The target is a nuclear transport factor 2 family protein from Micrococcales.

Target sequence: MSRPFSDAERVLLQRLASAAPDAGLLLAQVALAEHDGWWFEGSQSFDIATPDHAPEYFAGRLLSDGRQIGPGCSVRVDGAKPDSDANYIGEIFLWLRDGRLTAMEYYWVTDEMPDSLPRLDQLVD

Starting nanobody (VHH), numbered sequentially along the chain: QVQLQESGGGSVQAGGSLRLSCVASGSISGFMYMDWYRQAPGKQRELVAGIYINGNTNYGDFVKGRFTISRDNAKNTVYLQMDSLKPEDTAVYYCAARRSMLVDVGGLYWGHGTQVTVSS

Modelled complex:
């Protein structure tokens, strides 16, 4: 079952959406959408349920199966420091289908899986 | 450094079956997806099947229900059950591991491959 985004989830999604061209369209989707489940137990990646009446967003890379790659950020231990093996965690970005958000993916290269969503000060365009 | 070891390849008559295995070891954190690819002589390497850590799967169009990917997370092993084999399935089959739903983002690592030969 879907649920409203938490404050932390909404702020993160708004931050990711704001990196896109025509950010207003994605921000409108975030305002209407809900959290539709974590990908697995302990995952920081989750599905997004976006209503069919939400404004469509068609920028970004379109894949052959109809999915779109939306905006994203690099995730660092400290976003104010340069990229390095010790400072890099992974990437976090939005997925769309048919112009509407379907998921947020967070992947990592560190030895341990992140146990929380990144703070905004960890994100770098 | 993730390490991937395939096994289960061999020769079989058309219509037969084979089961491939791939064991992952080493630095396996973050490798939430495991895939099988294949490459026939003179052709490009192509996706056969992929599986996410939660069991969700995807297949190349040519599979048409003949192959099944599965995984045992406790053994860090992924399997490819290949049924109704055709001579066109003759290829080297490669296990691969990746971090993201998007191929070639966050690292794509390859095993050494195992030969599958299907004779008519």
């Amino acid at each position: 079952m879907s649920r409203p985004f938490s404050d932390a989830e909404r702020v993160l999604l708004q931050r990711l959406a704001s990196a896109a061209p025509d950010a207003g369209l994605l921000l409108a989707q975030v305002a209407l959408a809900e959290h539709d489940g974590w990908w697995f137990e302990g995952s920081q990646s989750f599905d997004i349920a976006t209503p069919d009446h939400a404004p469509e967003y068609f920028a970004g890379r379109l894949l052959s199966d109809g999915r779109q790659i939306g905006p994203g950020c690099s995730v660092r231990v400290d976003g104010a420091k340069p990229d390095s093996d010790a400072n890099y965690i992974g990437e976090i970005f939005l997925w769309l289908r048919d112009g509407r958000l379907t998921a947020m993916e967070y992947y990592w290269v560190t030895d341990e899986m992140p146990d929380s969503l990144p703070r905004l000060d960890q994100l770098v365009d | 450094q993730v390490q991937l070891q395939e096994s289960g390849g061999g020769s079989v008559q058309a219509g037969g079956s084979l089961r491939l295995s791939c064991v992952a070891s080493g630095s396996i954190s973050g490798f939430m997806y495991m895939d099988w690819y294949r490459q026939a002589p003179g052709k490009q390497r192509e996706l056969v099947a992929g599986i996410y850590i939660n069991g969700n799967t995807n297949y190349g169009d040519f599979v048409k229900g003949r192959f099944t990917i599965s995984r045992d997370n406790a053994k860090n092993t992924v399997y490819l059950q290949m049924d109704s084999l055709k001579p066109e399935d003759t290829a080297v089959y490669y296990c691969a591991a990746r971090r993201s739903m998007l191929v070639d983002v966050g690292g794509l690592y390859w095993g050494h491959g195992t030969q599958v030969t299907v004779s008519s």

All structures and binding outcomes here come from computation rather than experiment.

The first candidate changes G to S at position 30, R to S at 98 and G to V at 107. It ranks far worse than the starting design, which serves as the reference. Binder G30 only grazes target W108, and the other two have no steady partner, so contacts do not explain the loss. Valine at 107 may disturb loop shape, since glycine allows backbone conformations that branched residues resist.

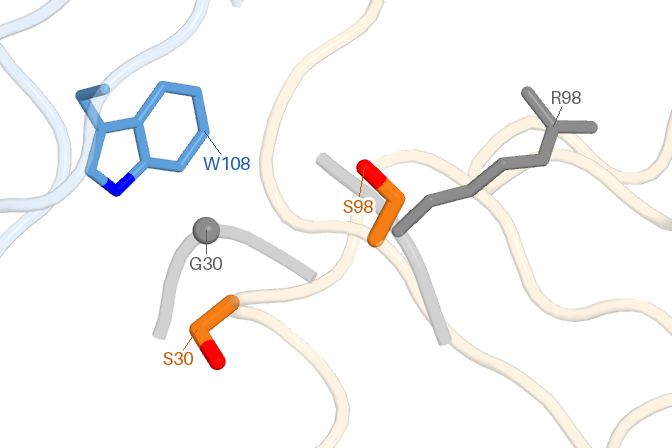
G to S at 30 and R to S at 98 near target W108, overlaid on the reference pose, with old side chains gray, new ones orange and target residues blue. Only one of the repeated predictions is pictured each time, with dashes for its possible hydrogen bonds; some don't hold up in repeat predictions, and the text doesn't count them.

The second candidate combines G to R at position 30, S to G at 100 and L to S at 102, and the modelled interface deteriorates. In the reference's CDR3 loop, S100 hydrogen bonds to target E105 and rests against Y107, while binder L102 meets the hydrophobic target residues L63, I69 and W95. The candidate cannot be placed reliably, but trimming both side chains plausibly sacrifices some of those interactions without compensation.

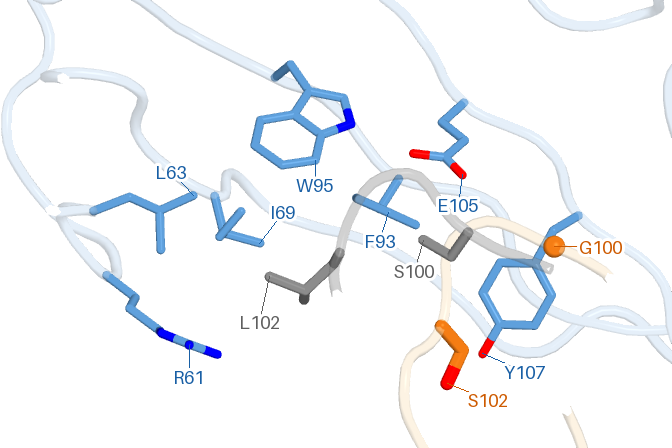
L to S at 102 and S to G at 100, overlaid on the reference pose beside target L63, I69, W95, E105 and Y107.

Next come Y to R at position 33, S to F at 100 and V to F at 105, a set predicted to destabilize the complex greatly. Binder Y33 only brushes the target, whereas S100 and V105 both lie against target Y107. The new pose is uncertain, but two added rings may crowd that tyrosine, and phenylalanine cannot make serine's hydrogen bond.

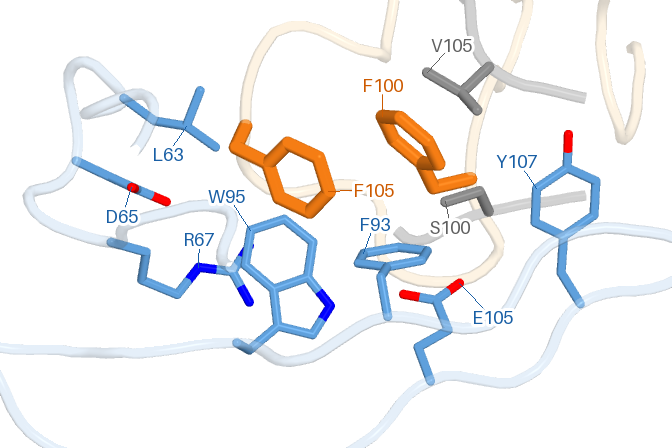
S to F at 100 and V to F at 105, with target F93, W95, E105 and Y107.

With R to Q at position 99 and L to I at 102, the design ranks far worse. Binder R99 lies along target Y107 and V109 and hydrogen bonds to the backbone of W108. Glutamine may be too short to do the same, and isoleucine's branching may fit the hydrophobic patch poorly, though no dependable pose confirms either idea.

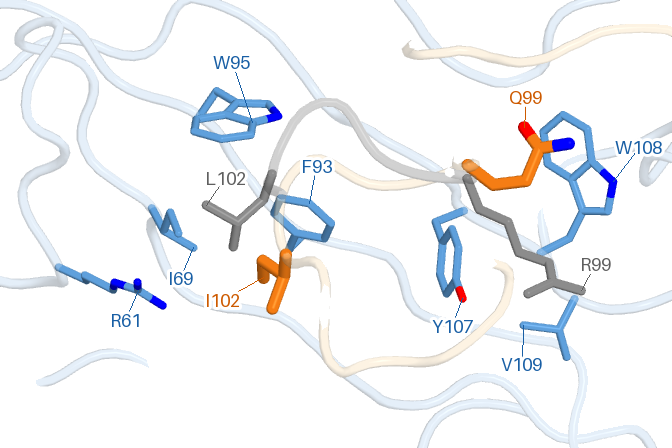
L to I at 102 and R to Q at 99, with target I69, W95, Y107, W108 and V109.

The fifth candidate carries R to K at position 99, S to E at 100 and G to M at 106. The modelled interface deteriorates sharply, leaving the binder's placement unresolved. Lysine preserves the charge at 99, but glutamate at 100 would face target E105 and probably repel it. Methionine might also crowd target Y107, to which the backbone of binder G106 hydrogen bonds.

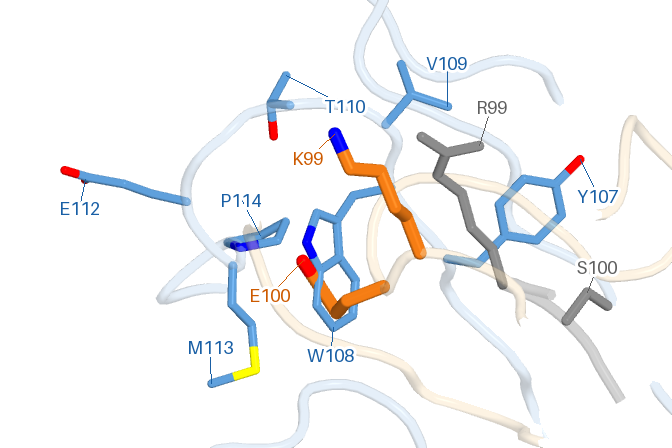
R to K at 99 and S to E at 100, overlaid on the reference pose near target Y107, W108 and V109.

Changing G to R at position 30, Y to T at 52 and S to A at 100 is predicted to destabilize the complex severely. In the binder's CDR2, Y52 sits against the aromatic target pair W39 and F40. No reliable pose emerges, so the loss of that ring and of the hydroxyl at 100 are both possible causes.

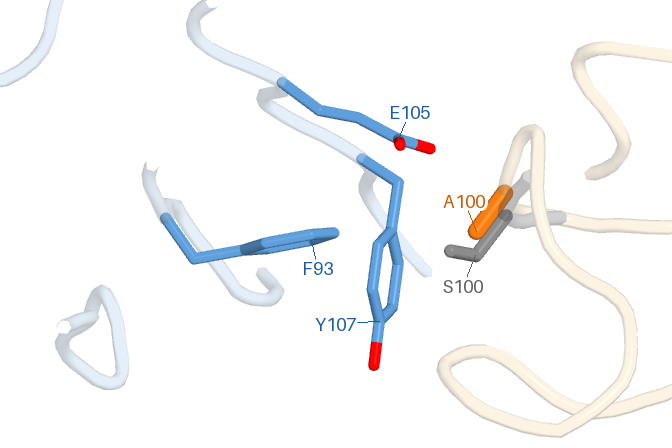
S to A at 100, with target F93, E105 and Y107.

The seventh candidate makes Y to F at position 52, R to S at 99 and G to N at 106. It ranks far worse, and its contacts cannot be assigned. Phenylalanine retains a ring for target W39 and F40, so suspicion falls more on CDR3, where serine lacks arginine's reach and asparagine adds bulk beside target Y107.

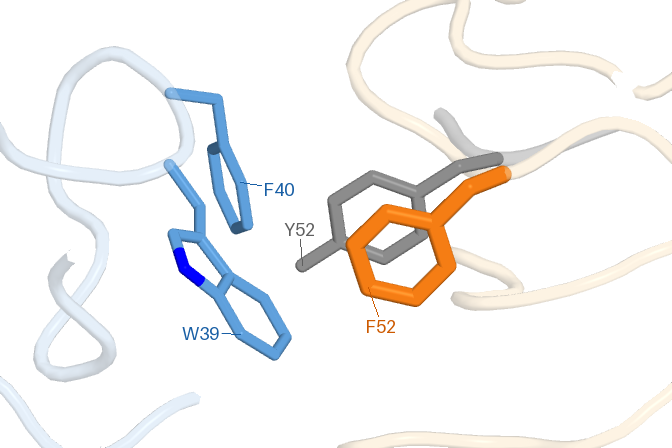
Y to F at 52, overlaid on the reference pose beside target W39 and F40.

Combining G to R at position 30, Y to R at 33 and R to F at 98 leaves the ranking about the same. Binder R30 forms a salt bridge with target D111, touches V109 and hydrogen bonds to its backbone, while binder R33 and F98 find no steady partner. Nearby contacts shuffle: binder M32 trades target W108 for W39, binder Y52 loses W39, and binder I53 gains W108. Gains and losses seem to cancel, and the reference stays.

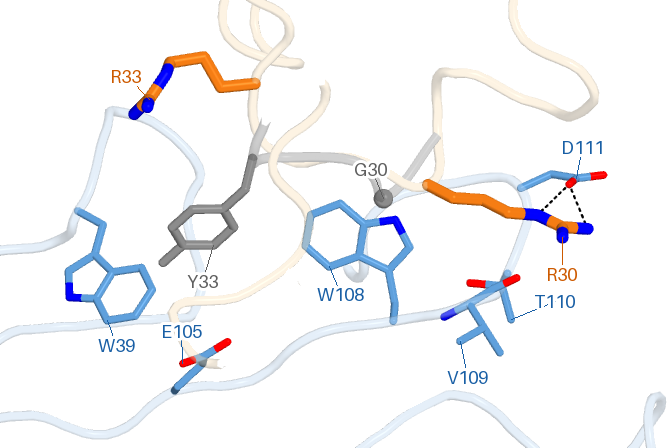
G to R at 30 and Y to R at 33, with target W39, E105, V109 and D111.

The ninth candidate has S to Q at position 29, L to M at 102 and G to W at 106. Here the modelled interface deteriorates greatly. In the reference's CDR1, S29 hydrogen bonds to target W108 and to the backbone of T110 and D111. Glutamine may be too long for that niche and tryptophan too bulky beside target Y107, but the new geometry is uncertain.

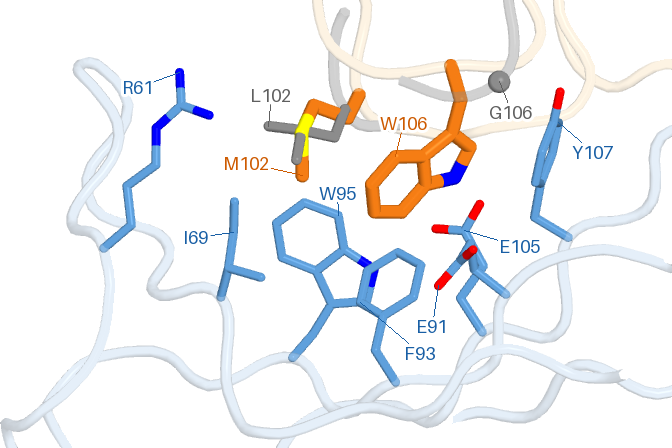
L to M at 102 and G to W at 106, with target I69, F93, W95 and Y107.

The pair M to F at position 32 and Y to F at 52 ranks worse. Binder M32 normally nestles against target F40 and W108, and a rigid ring may adapt to them less readily than flexible methionine. Without a trustworthy pose, the missing hydroxyl at 52 cannot be excluded as a cause.

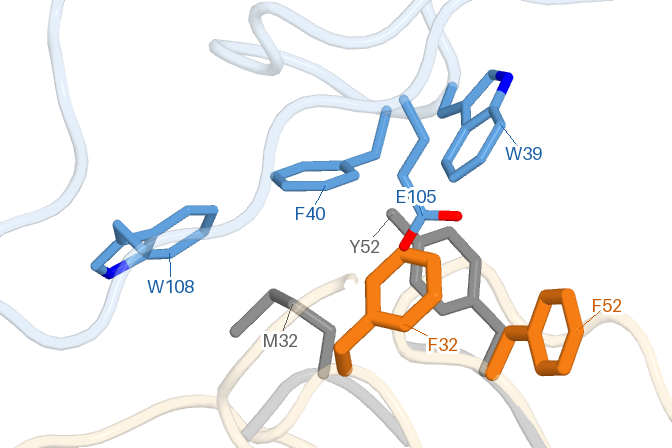
M to F at 32 and Y to F at 52, overlaid on the reference pose near target W39, F40 and W108.

Together, R to E at position 99 and S to G at 100 are predicted to destabilize the complex greatly. The placement is unresolved, but the edits remove the side chains that hydrogen bond to target E105 and the W108 backbone. A negative charge probably also suits this acidic neighbourhood poorly.

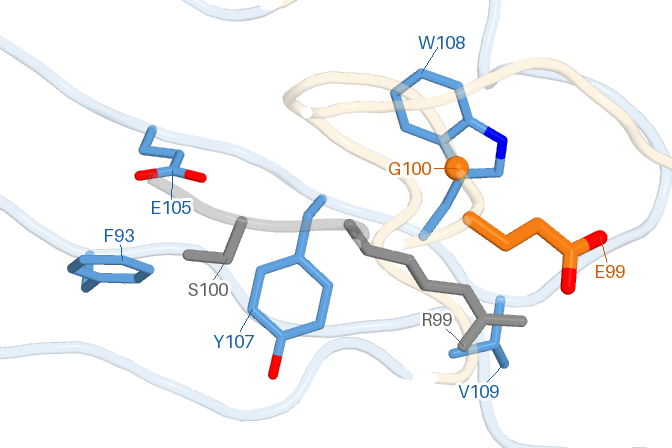
R to E at 99 and S to G at 100, overlaid on the reference pose beside target E105, Y107, W108 and V109.

The twelfth candidate introduces S to N at position 29, R to V at 99 and L to I at 102, and ranks far worse. Its pose is unreliable. Two edits are fairly conservative, but valine's side chain cannot donate arginine's hydrogen bond to the backbone of target W108, making it a plausible contributor.

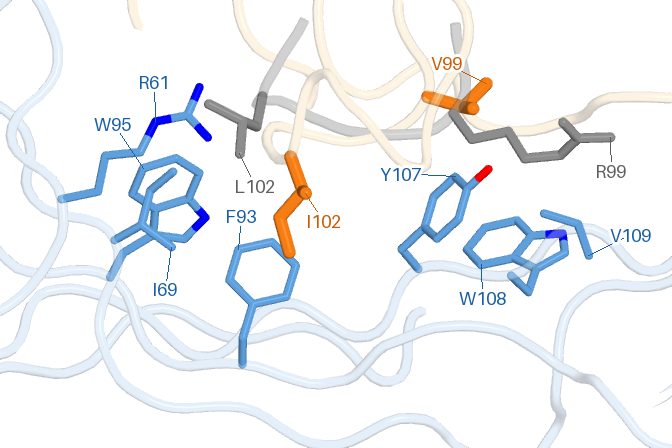
L to I at 102 and R to V at 99, with target I69, W95, Y107 and W108.

After G to M at position 30, M to L at 32 and R to L at 99, the modelled interface deteriorates severely and no clear arrangement emerges. Leucine could imitate the nonpolar stem of binder R99 against target Y107 and V109, but not its polar tip. The site may need both, although the accompanying edits cloud that inference.

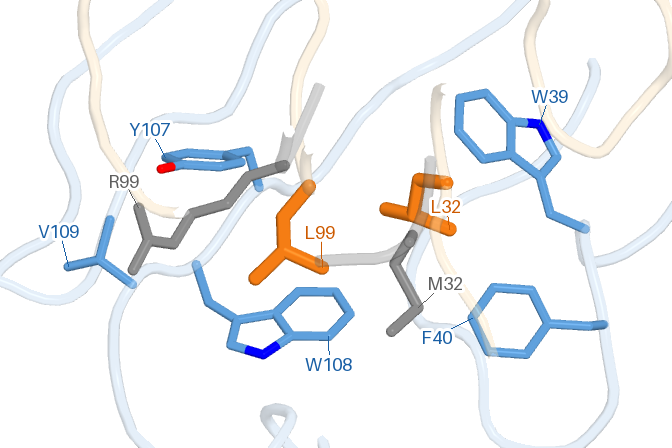
R to L at 99 and M to L at 32, with target F40, Y107, W108 and V109.

The fourteenth candidate pairs S to R at position 100 with G to S at 106, and ranks far worse. Arginine might seem a natural partner for target E105, but the serine it replaces sits close against target Y107, where a long side chain may not fit. With the pose in doubt, the effects of the two edits cannot be separated.

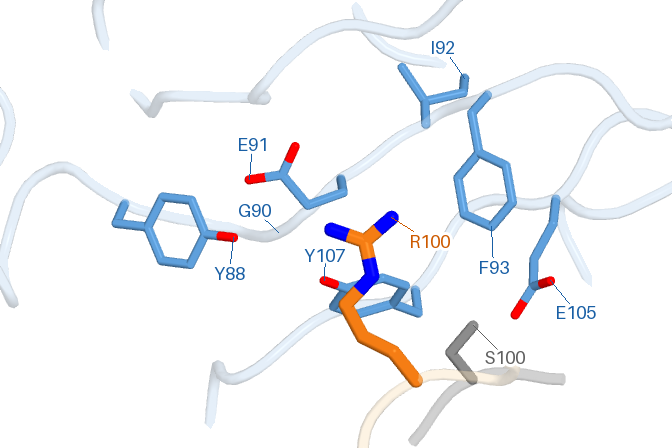
S to R at 100, overlaid on the reference pose near target E91, F93, E105 and Y107.

With S to T at position 29, M to L at 32 and S to T at 100, predicted stability is essentially unchanged. Binder T100 keeps the hydrogen bond to target E105 and the contact with Y107, suggesting that a small hydroxyl side chain is what fits here. Binder T29 gives up serine's hydrogen bonds to touch target M113, while binder Q1 and S27 take up target D111. Binder L32 settles against target W39 and F40, which binder Y52 releases, and binder R99 loses target Y107. These edits are not carried forward.

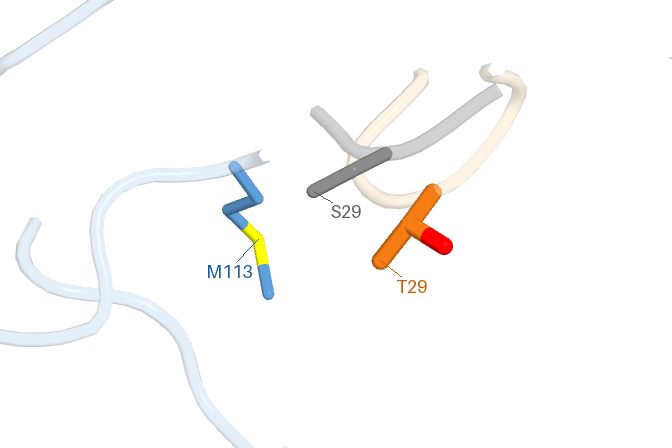
S to T at 29 beside target M113, with the reference binder overlaid on the new pose.

The sixteenth candidate brings together M to L at position 32, R to V at 99 and S to D at 100, and is predicted to destabilize the complex greatly. Its position on the target is unclear. Leucine at 32 is tolerated in the previous candidate, so the CDR3 edits are likelier causes: valine lacks the polar tip that reaches the backbone of target W108, and aspartate would set a negative charge beside target E105.

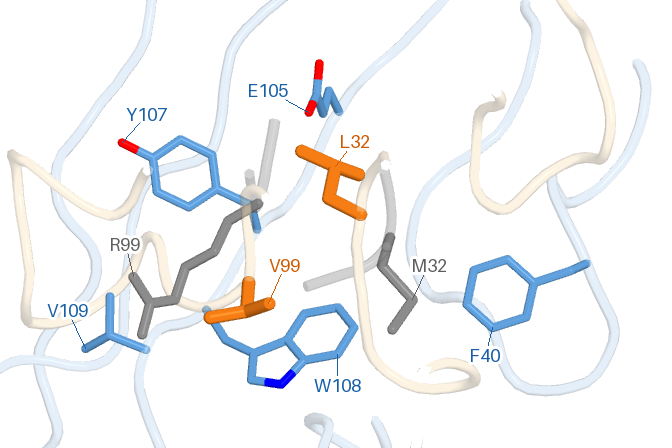
M to L at 32 and R to V at 99, overlaid on the reference pose near target F40, Y107, W108 and V109.

The seventeenth candidate changes I to K at position 53, L to S at 102 and D to E at 104. It ranks better and becomes the reference, with all three edits retained. Binder D104 has no steady partner, but E104, longer by one methylene, lies against target L63 and hydrogen bonds to both the side chain and backbone of S64, while its own backbone bonds to target R61.

Binder S102 keeps only target W95, and binder V105 gains target F93. Binder K53 touches target F40 as isoleucine does, though binder Y52 loses that contact. The new polar anchor at 104 probably outweighs the reduced packing at 102, but no variant isolates it. Serine at 102 also appears in the second candidate, so its value may depend on the edits around it.

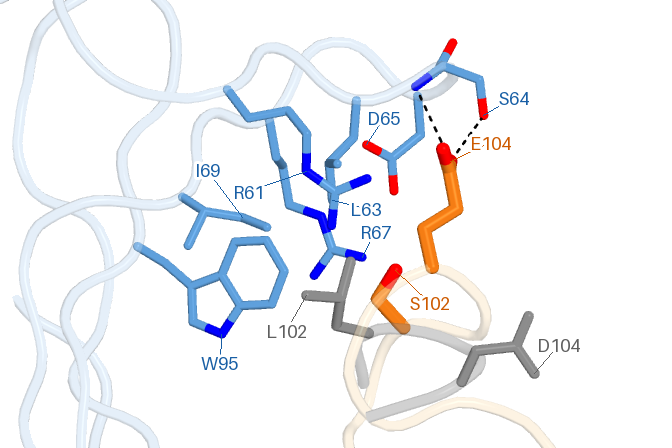
L to S at 102 and D to E at 104, with target R61, L63, S64, I69 and W95.

With K to I at position 53 and G to S at 106, the modelled interface improves, and both edits pass into the reference. The restored I53 touches target F40 as lysine does, and binder Y52 regains F40, perhaps because a nonpolar neighbour suits that ring better. Binder G106 by now only skims target Y107, and S106 has no steady partner, so contacts do not explain any contribution from serine. Its acceptance here does suggest that arginine at 100 is the main burden in the fourteenth candidate.

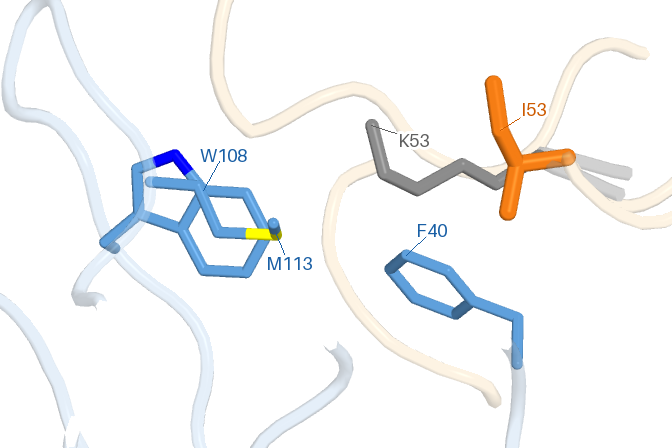
K to I at 53, with target F40, W108 and M113.

This candidate is the best overall. It ranks far better than the starting design, and its interface is predicted with moderate confidence. Its net edits are L to S at position 102, D to E at 104 and G to S at 106.

Final sequence: QVQLQESGGGSVQAGGSLRLSCVASGSISGFMYMDWYRQAPGKQRELVAGIYINGNTNYGDFVKGRFTISRDNAKNTVYLQMDSLKPEDTAVYYCAARRSMSVEVSGLYWGHGTQVTVSS

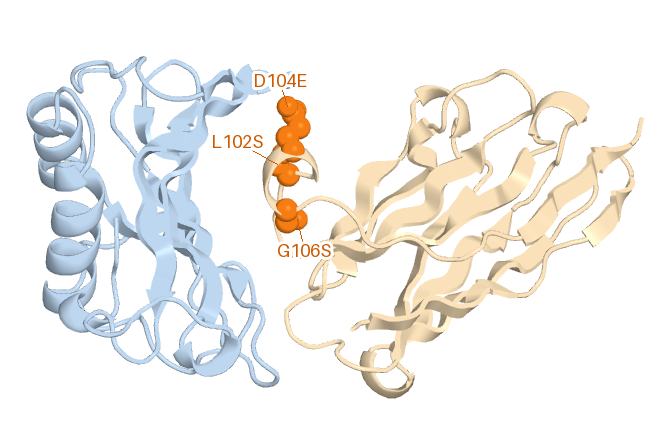
The whole final complex, with the target pale blue, the binder pale orange and the side chains that differ from the start as orange spheres.

The predictions favor a binder anchored through CDR3: arginine at 99 along target Y107 to V109, a small hydroxyl side chain at 100 for target E105, and glutamate at 104 reaching target L63 and S64. Nonpolar side chains complete this surface, with binder M101, never varied, against target W39, R67 and W95, and binder V105 against target I69, F93 and W95. In that setting, serine suffices at 102 and 106. In the other loops, the favored design keeps serine at 29 to hydrogen bond with target W108, T110 and D111, and surrounds target F40 with aliphatic side chains at 32 and 53 and tyrosine at 52.

Because every candidate carries several edits, the warnings are inferences. The predictions disfavor replacing binder R99, even with lysine; making position 100 bulky or charged, or removing its hydroxyl; and placing large side chains at binder positions 105 and 106.